Biochemist: The target is the gamma-butyrobetaine hydroxylase-like N-terminal domain-containing protein from Opitutae: MKTYAEPRPLGSSEFVPIRFVRYLDEEDVFEVEFDTRETYRVMHEAIRRANGLTGRAEVDSVWIDAELHAGFLVRYRDGEWADCAWDFVRESPGA

The starting design is an 81-residue minibinder: MSEEKRRKLEALIERMKRLVKYMQKNGLDPEDVGRLPDFVIRLAAYEYKPNYDEELFEELMEDAEEFLEKVEEEVEEELRQ

The two are predicted to dock like this:
């Protein structure tokens, strides 16, 4: 659950859907491509921290949200889950 | 989760999704537009969790509904201009 996620400041921001996501296990990062064809990299630790996860369970699967392509979801082998929103990706320093 | 809660969740996600698509198609950009997709991904995550804190889920649902109504009002105001 996201009890530890910091609120994002409210403001105008143009939503861009995610086209593609993959996990690069050797680098422990997620590579994200948007519909604009821009690509970003997100450090896995940043996602864990935003989701309040303290464990180091292995990634089991990752997929793009089916509703709006507004983010992606990560399932871990220990049953934990994380989400990562499109704007978090674009603002992440690991890019 | 109960069938009723699942129906409410799915309905809320659908309302938000339709509003986002409507705003994109019509070039509308109310002040808070960037938060709707964030709510959608957070709500959608609950569709996959086998166990979840029901109280936190209800808080998210309430917050999402309040935010959706706020954006709907902002869109109505923009259309009146």
């Amino acid at each position: 659950m996201k009890t530890y996620a910091e609120p994002r400041p409210l403001g105008s921001s143009e939503f861009v859907p995610i086209r593609f996501v993959r996990y690069l296990d050797e680098e422990d990062v997620f590579e994200v491509e948007f519909d604009t064809r821009e690509t970003y990299r997100v450090m896995h630790e940043a996602i864990r921290r935003a989701n309040g996860l303290t464990g180091r369970a292995e990634v089991d699967s990752v997929w793009i949200d089916a509703e709006l392509h507004a983010g992606f979801l990560v399932r871990y082998r220990d049953g934990e889950w994380a989400d990562c929103a499109w704007d978090f990706v674009r603002e992440s320093p690991g890019a | 989760m109960s069938e009723e809660k699942r129906r409410k969740l799915e309905a809320l996600i659908e309302r938000m999704k339709r509003l986002v698509k409507y705003m994109q198609k019509n070039g509308l950009d109310p002040e808070d537009v960037g938060r709707l997709p964030d709510f959608v991904i957070r709500l959608a995550a609950y569709e996959y969790k086998p166990n979840y804190d029901e109280e936190l889920f209800e808080e998210l649902m309430e917050d999402a509904e309040e935010f959706l109504e706020k954006v709907e009002e902002e869109v109505e105001e923009e259309l009146r201009q």

Where do they meet?

Structural biologist: The binder's first helix rests on the target's loop residues Phe15, Glu67 and Leu68. Its second helix runs from there across strands bearing Leu73, Trp81 and Ala85, passing the acidic Asp65 and Asp87. All the structures and outcomes here are computed predictions, plausible but unverified by measurement.

Biochemist: Assume we introduce p.Asp38Ser in the binder's second helix. Is binding predicted to drop?

Structural biologist: No, it's predicted to stay level. Asp38 sits near the target's Asp87, a like charge. Serine removes that pairing but only grazes target Ala85, Trp86 and Asp87. The pose shifts and adds polar bonds to target Trp81 and Asp83, without net benefit. We keep the starting sequence as the working design.

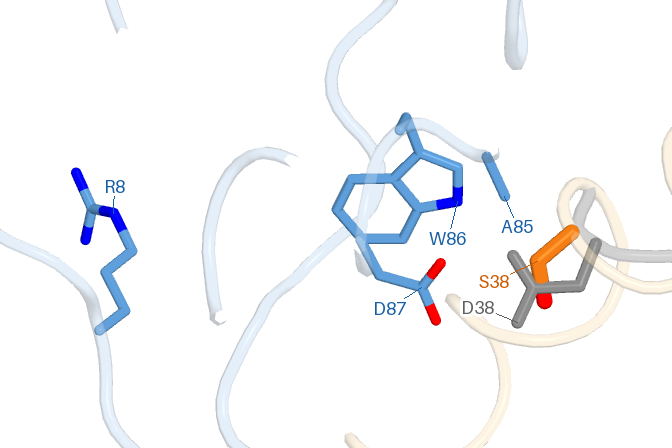
p.Asp38Ser near target Trp86 and Asp87, with the old side chain gray, the new one orange and target residues blue. Dashes in these pictures mark polar contacts in a single prediction; the text goes by what most predictions agree on, which may be fewer bonds.

Biochemist: Is the p.Asn51Arg variant a stronger binder?

Structural biologist: No, it's predicted to be far weaker. The binder's Asn51, in a loop, makes no steady contact, and with arginine the binder can't be placed reliably. The contacts don't explain why. Asparagine stays.

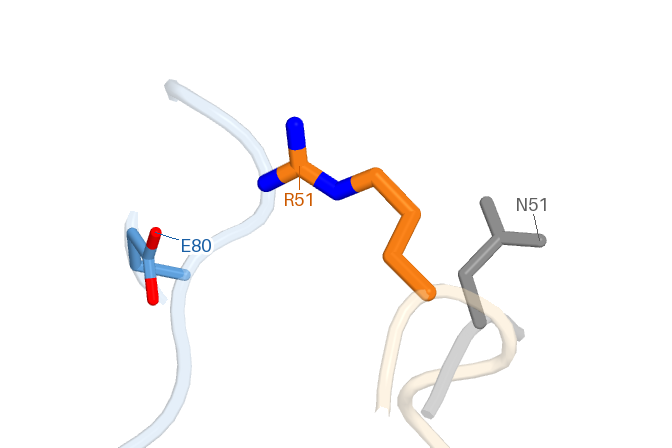
p.Asn51Arg near target Glu80, overlaid on the working design's pose.

Biochemist: Would p.Pro37Ala + p.Ala44Lys improve our hit?

Structural biologist: Yes, a predicted improvement, and it becomes the working design. Alanine packs against target Phe15 as proline did, and generally suits a helix better. Lys44 brings positive charge near target Asp65 and Glu67, though it only brushes them. The pose shifts, settling binder Pro30 on target Glu14 and binder Val33 on Phe15. Either substitution could be responsible.

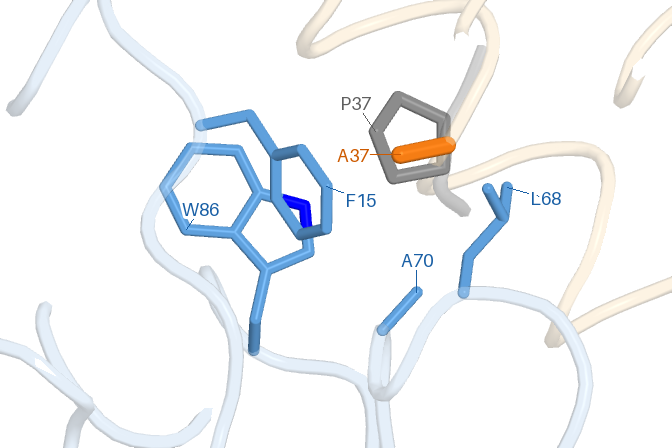
p.Pro37Ala with target Phe15, Leu68, Ala70 and Trp86.

Biochemist: Suppose we add p.Glu31Tyr + p.Ala37Phe + p.Phe39Leu. Does predicted binding fall?

Structural biologist: Yes, sharply, and no convincing pose remains. In this helix, binder Glu31 skims target Ser13, Ala37 lies against Phe15, and Phe39 has no steady partner. A ring at 37 might crowd Phe15, but the three changes can't be separated. None is kept.

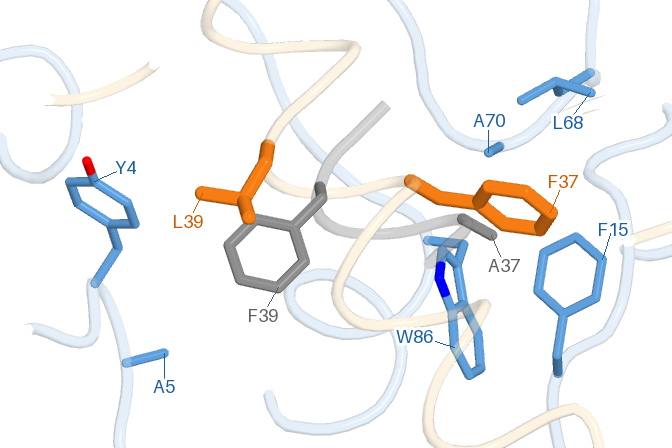
p.Ala37Phe and p.Phe39Leu with target residues including Phe15, Leu68 and Trp86.

Biochemist: Does p.Lys70Met bind more strongly?

Structural biologist: Yes, it's predicted to, and we carry it forward. Neither side chain, on the binder's third helix, steadily touches the target. Methionine may suit the binder's own fold, but the interface offers no explanation.

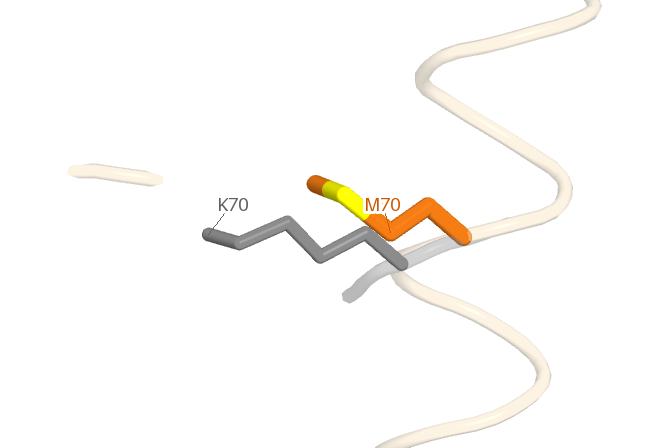
p.Lys70Met, with no target residue close enough to draw.

Biochemist: Would switching to p.Asp38Gln + p.Lys44Arg be an improvement?

Structural biologist: No, a large predicted setback. Gln38 replaces the like-charge pairing with packing and a hydrogen bond to target Asp87. Arg44 keeps the salt bridge that Lys44 now makes with target Glu67, but loses the packing there. That loss may matter, though neither change is isolated. Both are dropped.

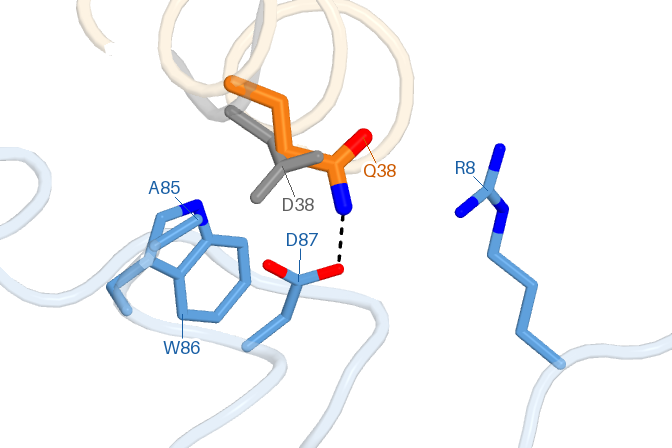
p.Asp38Gln with target Arg8, Ala85, Trp86 and Asp87.

Biochemist: With p.Lys17Leu + p.Lys21Arg in the first helix, is binding expected to drop?

Structural biologist: Yes, steeply. Leu17 still packs against target Glu67 and Leu68 but can't make lysine's salt bridge to Glu67. Arg21 brushes only Glu67, where lysine also reached Leu68. Binder Ile13 and Val40 come off Glu67 too. Loosening around this loop may outweigh new bonds to target Trp86 and Asp65, so both lysines stay.

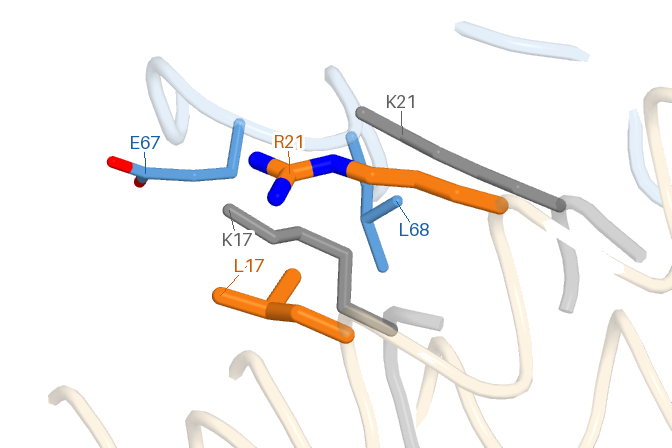
p.Lys17Leu and p.Lys21Arg beside target Glu67 and Leu68.

Biochemist: Is p.Asp38Thr a stronger binder?

Structural biologist: Yes, stronger in the model, and it becomes the working design. Threonine removes the negative charge beside target Asp87, packs against that residue, and hydrogen-bonds to both it and Trp86. Binder Gly34 gains a backbone hydrogen bond to Trp86, and Lys44 packs against target Asp65. Since serine brought no gain, the fit probably matters beyond removing the charge.

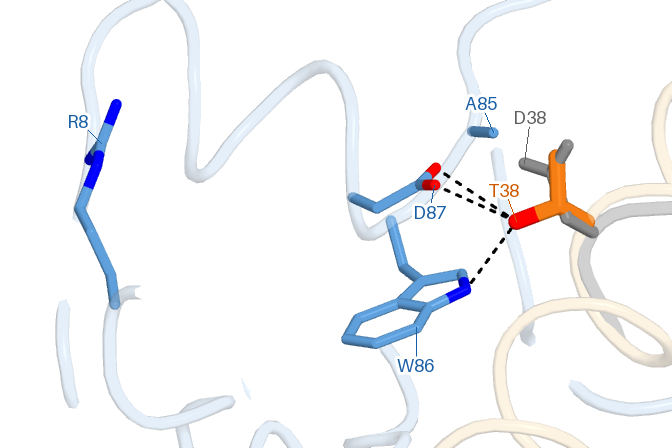
p.Asp38Thr with target Arg8, Ala85, Trp86 and Asp87.

Biochemist: Would p.Thr38Ser now improve our hit?

Structural biologist: No, it's predicted to set us well back. Serine keeps the hydrogen bond to target Asp87 but loses the packing and the bond to Trp86. The pose shifts, and despite gains elsewhere, binder Lys17, Val40 and Ile41 leave target Leu68, Glu67 and Leu73, respectively. Threonine's methyl group seems to help seat the helix in this background, so it stays.

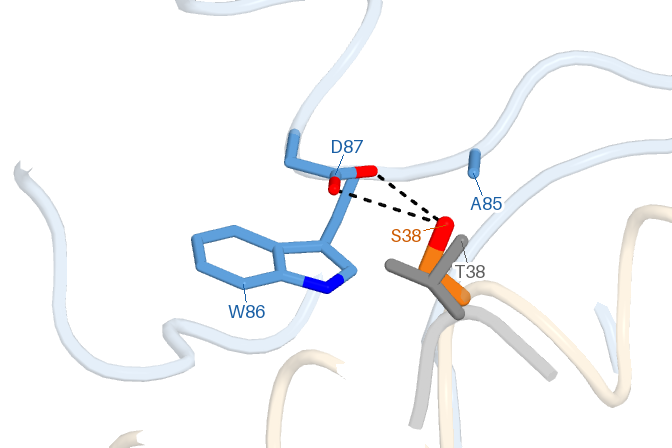
p.Thr38Ser with target Ala85, Trp86 and Asp87.

Biochemist: Assume p.Gly34Gln goes in. Is binding predicted to drop?

Structural biologist: Yes, by a lot. Glutamine packs against target Trp86 in place of glycine's backbone hydrogen bond. The pose moves, and binder Thr38 and Lys44 lose their packing on target Asp87 and Asp65. The long side chain probably lacks room. We keep glycine.

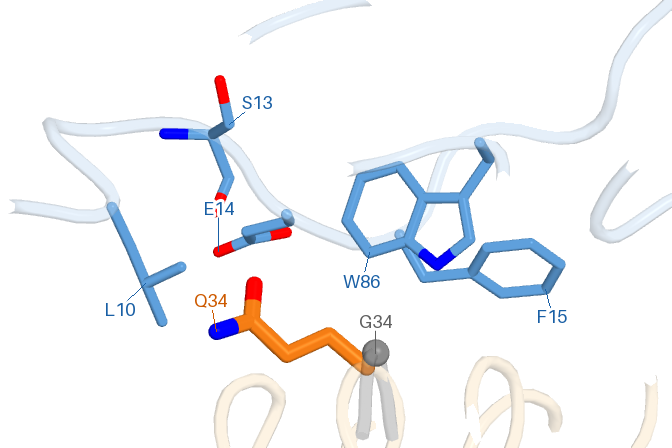
p.Gly34Gln with target Ser13, Glu14, Phe15 and Trp86.

Biochemist: Does p.Asp29Phe make a stronger binder?

Structural biologist: No, it's predicted to bind about as well. This binder loop position has no steady target contact either way, though Lys44 stops packing against target Asp65. We don't adopt it.

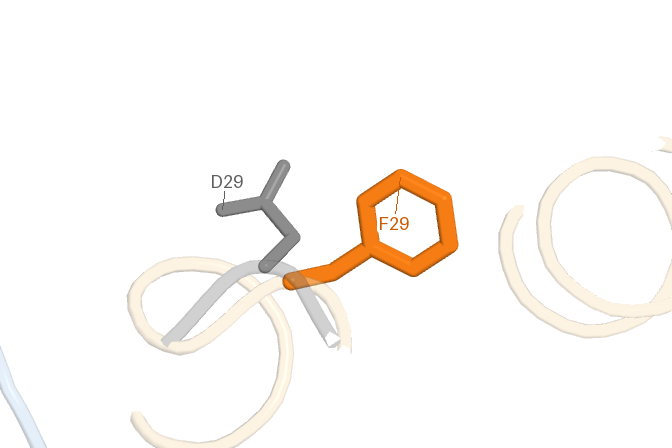
p.Asp29Phe, with no target residue close enough to draw.

Biochemist: Would p.Gly34Ala improve on the working design?

Structural biologist: No, the prediction is a lateral change. Alanine trades the backbone hydrogen bond for packing against target Phe15 and Trp86, and binder Lys44 again loses its packing on Asp65. So that bond looks dispensable, and glutamine's problem was more likely size. Glycine stays.

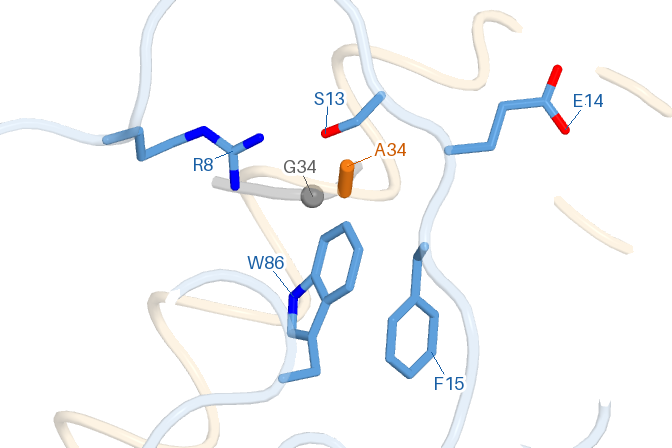
p.Gly34Ala with target Ser13, Glu14, Phe15 and Trp86.

Biochemist: Take p.Lys17Ile + p.Thr38Ser + p.Tyr48Val. Does predicted binding drop?

Structural biologist: No, it's predicted to rise, and all three enter the working design. Ile17 packs against target Glu67 and Leu68 without the salt bridge. Ser38 retains only the hydrogen bond to Asp87. Val48 stays against target Trp81, giving up tyrosine's contact with Leu73 and a backbone hydrogen bond. Binder Lys21 now packs against Leu68, and Lys44 forms a salt bridge with Asp65, while some packing on Glu67 and Leu73 goes. Serine alone was a large setback, so its neighbors evidently matter, but no single substitution can take the credit.

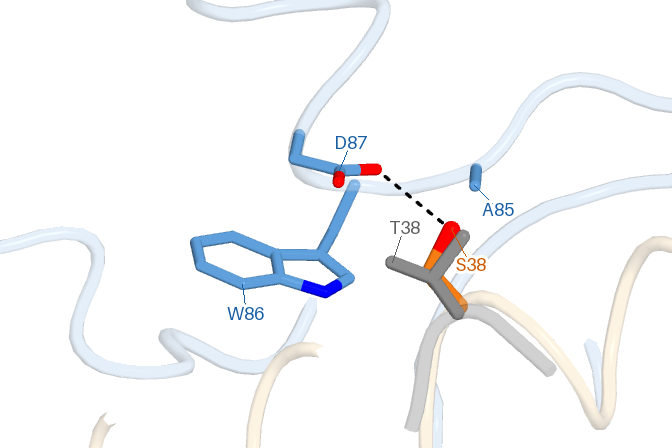
p.Thr38Ser, one of this step's substitutions, with target Ala85, Trp86 and Asp87.

Biochemist: Is the p.Glu66Asp variant stronger?

Structural biologist: No, its predicted binding is about the same. It shortens an acidic side chain on the binder's third helix, with no steady target contact before or after. The working design stands.

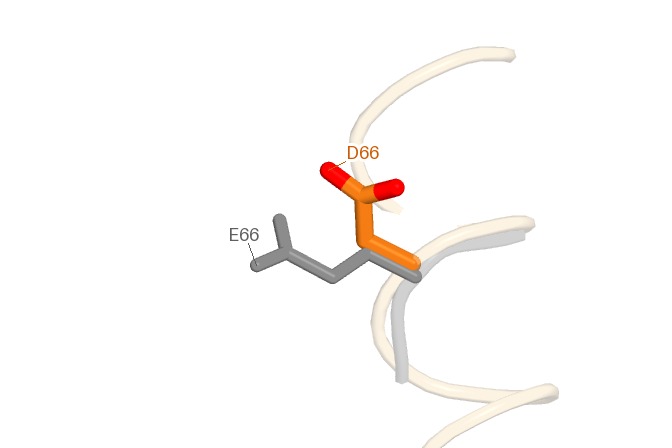
p.Glu66Asp, with no target residue close enough to draw.

Biochemist: Would swapping in p.Ile41Glu help?

Structural biologist: No, it's a major predicted setback. Binder Ile41 nestles against target Asp65, Ala70, Gly71 and Ala85. Glutamate keeps much of that packing and hydrogen-bonds to the backbone of target Phe72, but puts a negative charge beside Asp65. Binder Ile17 also leaves Glu67. Repulsion and the cost of burying a charge probably dominate, so isoleucine stays.

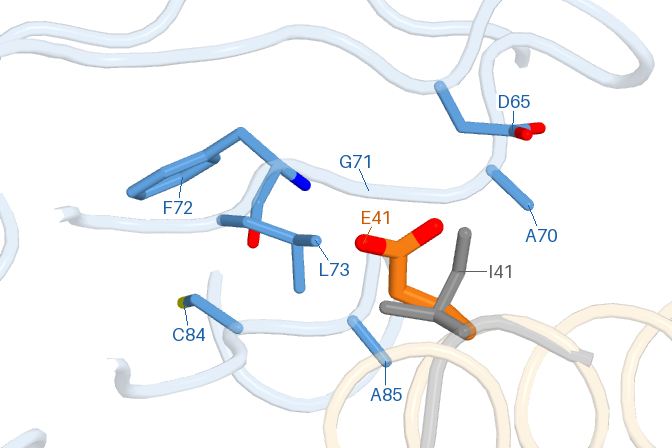
p.Ile41Glu with target Asp65, Ala70, Gly71, Phe72 and Ala85.

Biochemist: Suppose we make p.Ile17Met + p.Glu31Lys + p.Ala45Leu. Is binding expected to fall?

Structural biologist: Yes, a long way. Met17 keeps the packing on target Glu67 and Leu68, and Lys31 only skims the target from Gly11 to Glu14. Ala45 rests on target Asp83, while leucine also reaches Leu73, Trp81 and Ala82. Binder Lys49 even gains a salt bridge to target Glu80. The added contacts don't explain the loss, and no one change can be blamed. We keep none.

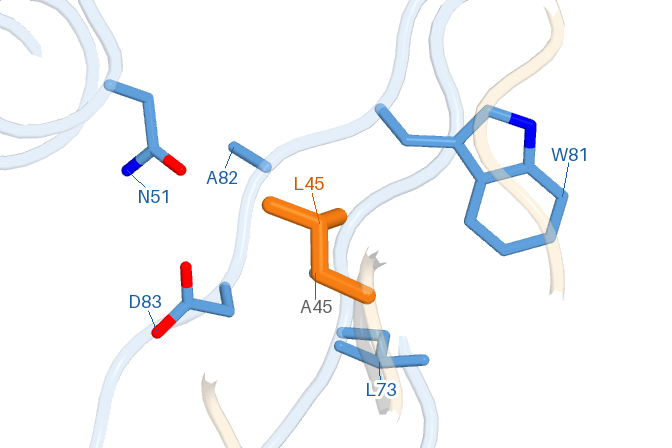
p.Ala45Leu with target Leu73, Trp81, Ala82 and Asp83.

Biochemist: Does p.Ala45Gly bind more strongly?

Structural biologist: Yes, by prediction, and we keep it. Glycine gives up alanine's packing and only grazes target Leu73 and Asp83. But binder Lys49 gains a salt bridge to Asp83 and a hydrogen bond to target Asn51, while binder Pro50 packs against target Glu80. Removing the methyl group may let the following loop settle closer.

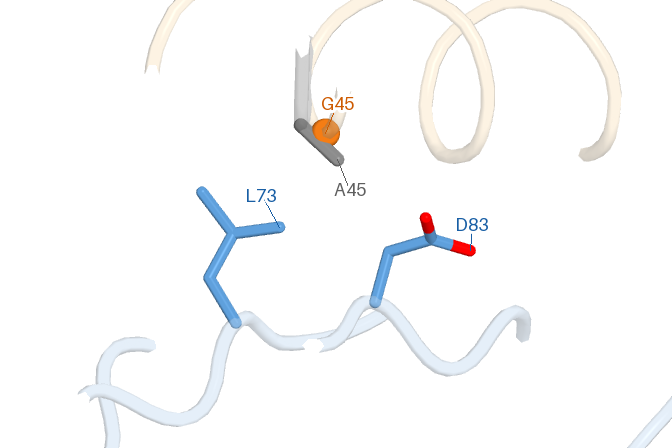
p.Ala45Gly with target Leu73 and Asp83.

Biochemist: Which design is best overall?

Structural biologist: That one, with a confidently modelled interface and predicted binding far better than the start. It carries p.Lys17Ile + p.Pro37Ala + p.Asp38Ser + p.Ala44Lys + p.Ala45Gly + p.Tyr48Val + p.Lys70Met.

Its sequence is: MSEEKRRKLEALIERMIRLVKYMQKNGLDPEDVGRLASFVIRLKGYEVKPNYDEELFEELMEDAEEFLEMVEEEVEEELRQ

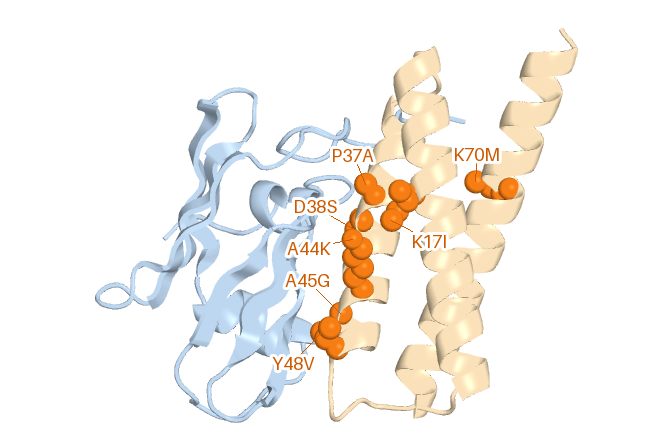
The final complex, with the target pale blue, the binder pale orange and side chains that differ from the start as orange spheres.

Biochemist: So what does this target want from a binder?

Structural biologist: The predictions favor nonpolar packing flanked by polar partners for its acidic residues. Binder Ile17, Val20, Val40 and Lys21 cover target Leu68, Val33 and Ala37 meet Phe15, and Val48 meets Trp81. Ile41 fills the patch by target Ala70, Gly71 and Ala85. Binder Lys44 pairs with Asp65 and Glu67, and Lys49 with Asp83.

They also favor small residues where the second helix lies close: glycine or alanine at 34, and glycine at 45. Position 38 suits a small hydroxyl side chain facing target Asp87, threonine in one background and serine only alongside other changes. They disfavor a negative charge at 41, a long side chain at 34 and arginine at binder position 51. Bulk at 37 or 45 is suspect too, though it appears only in combinations.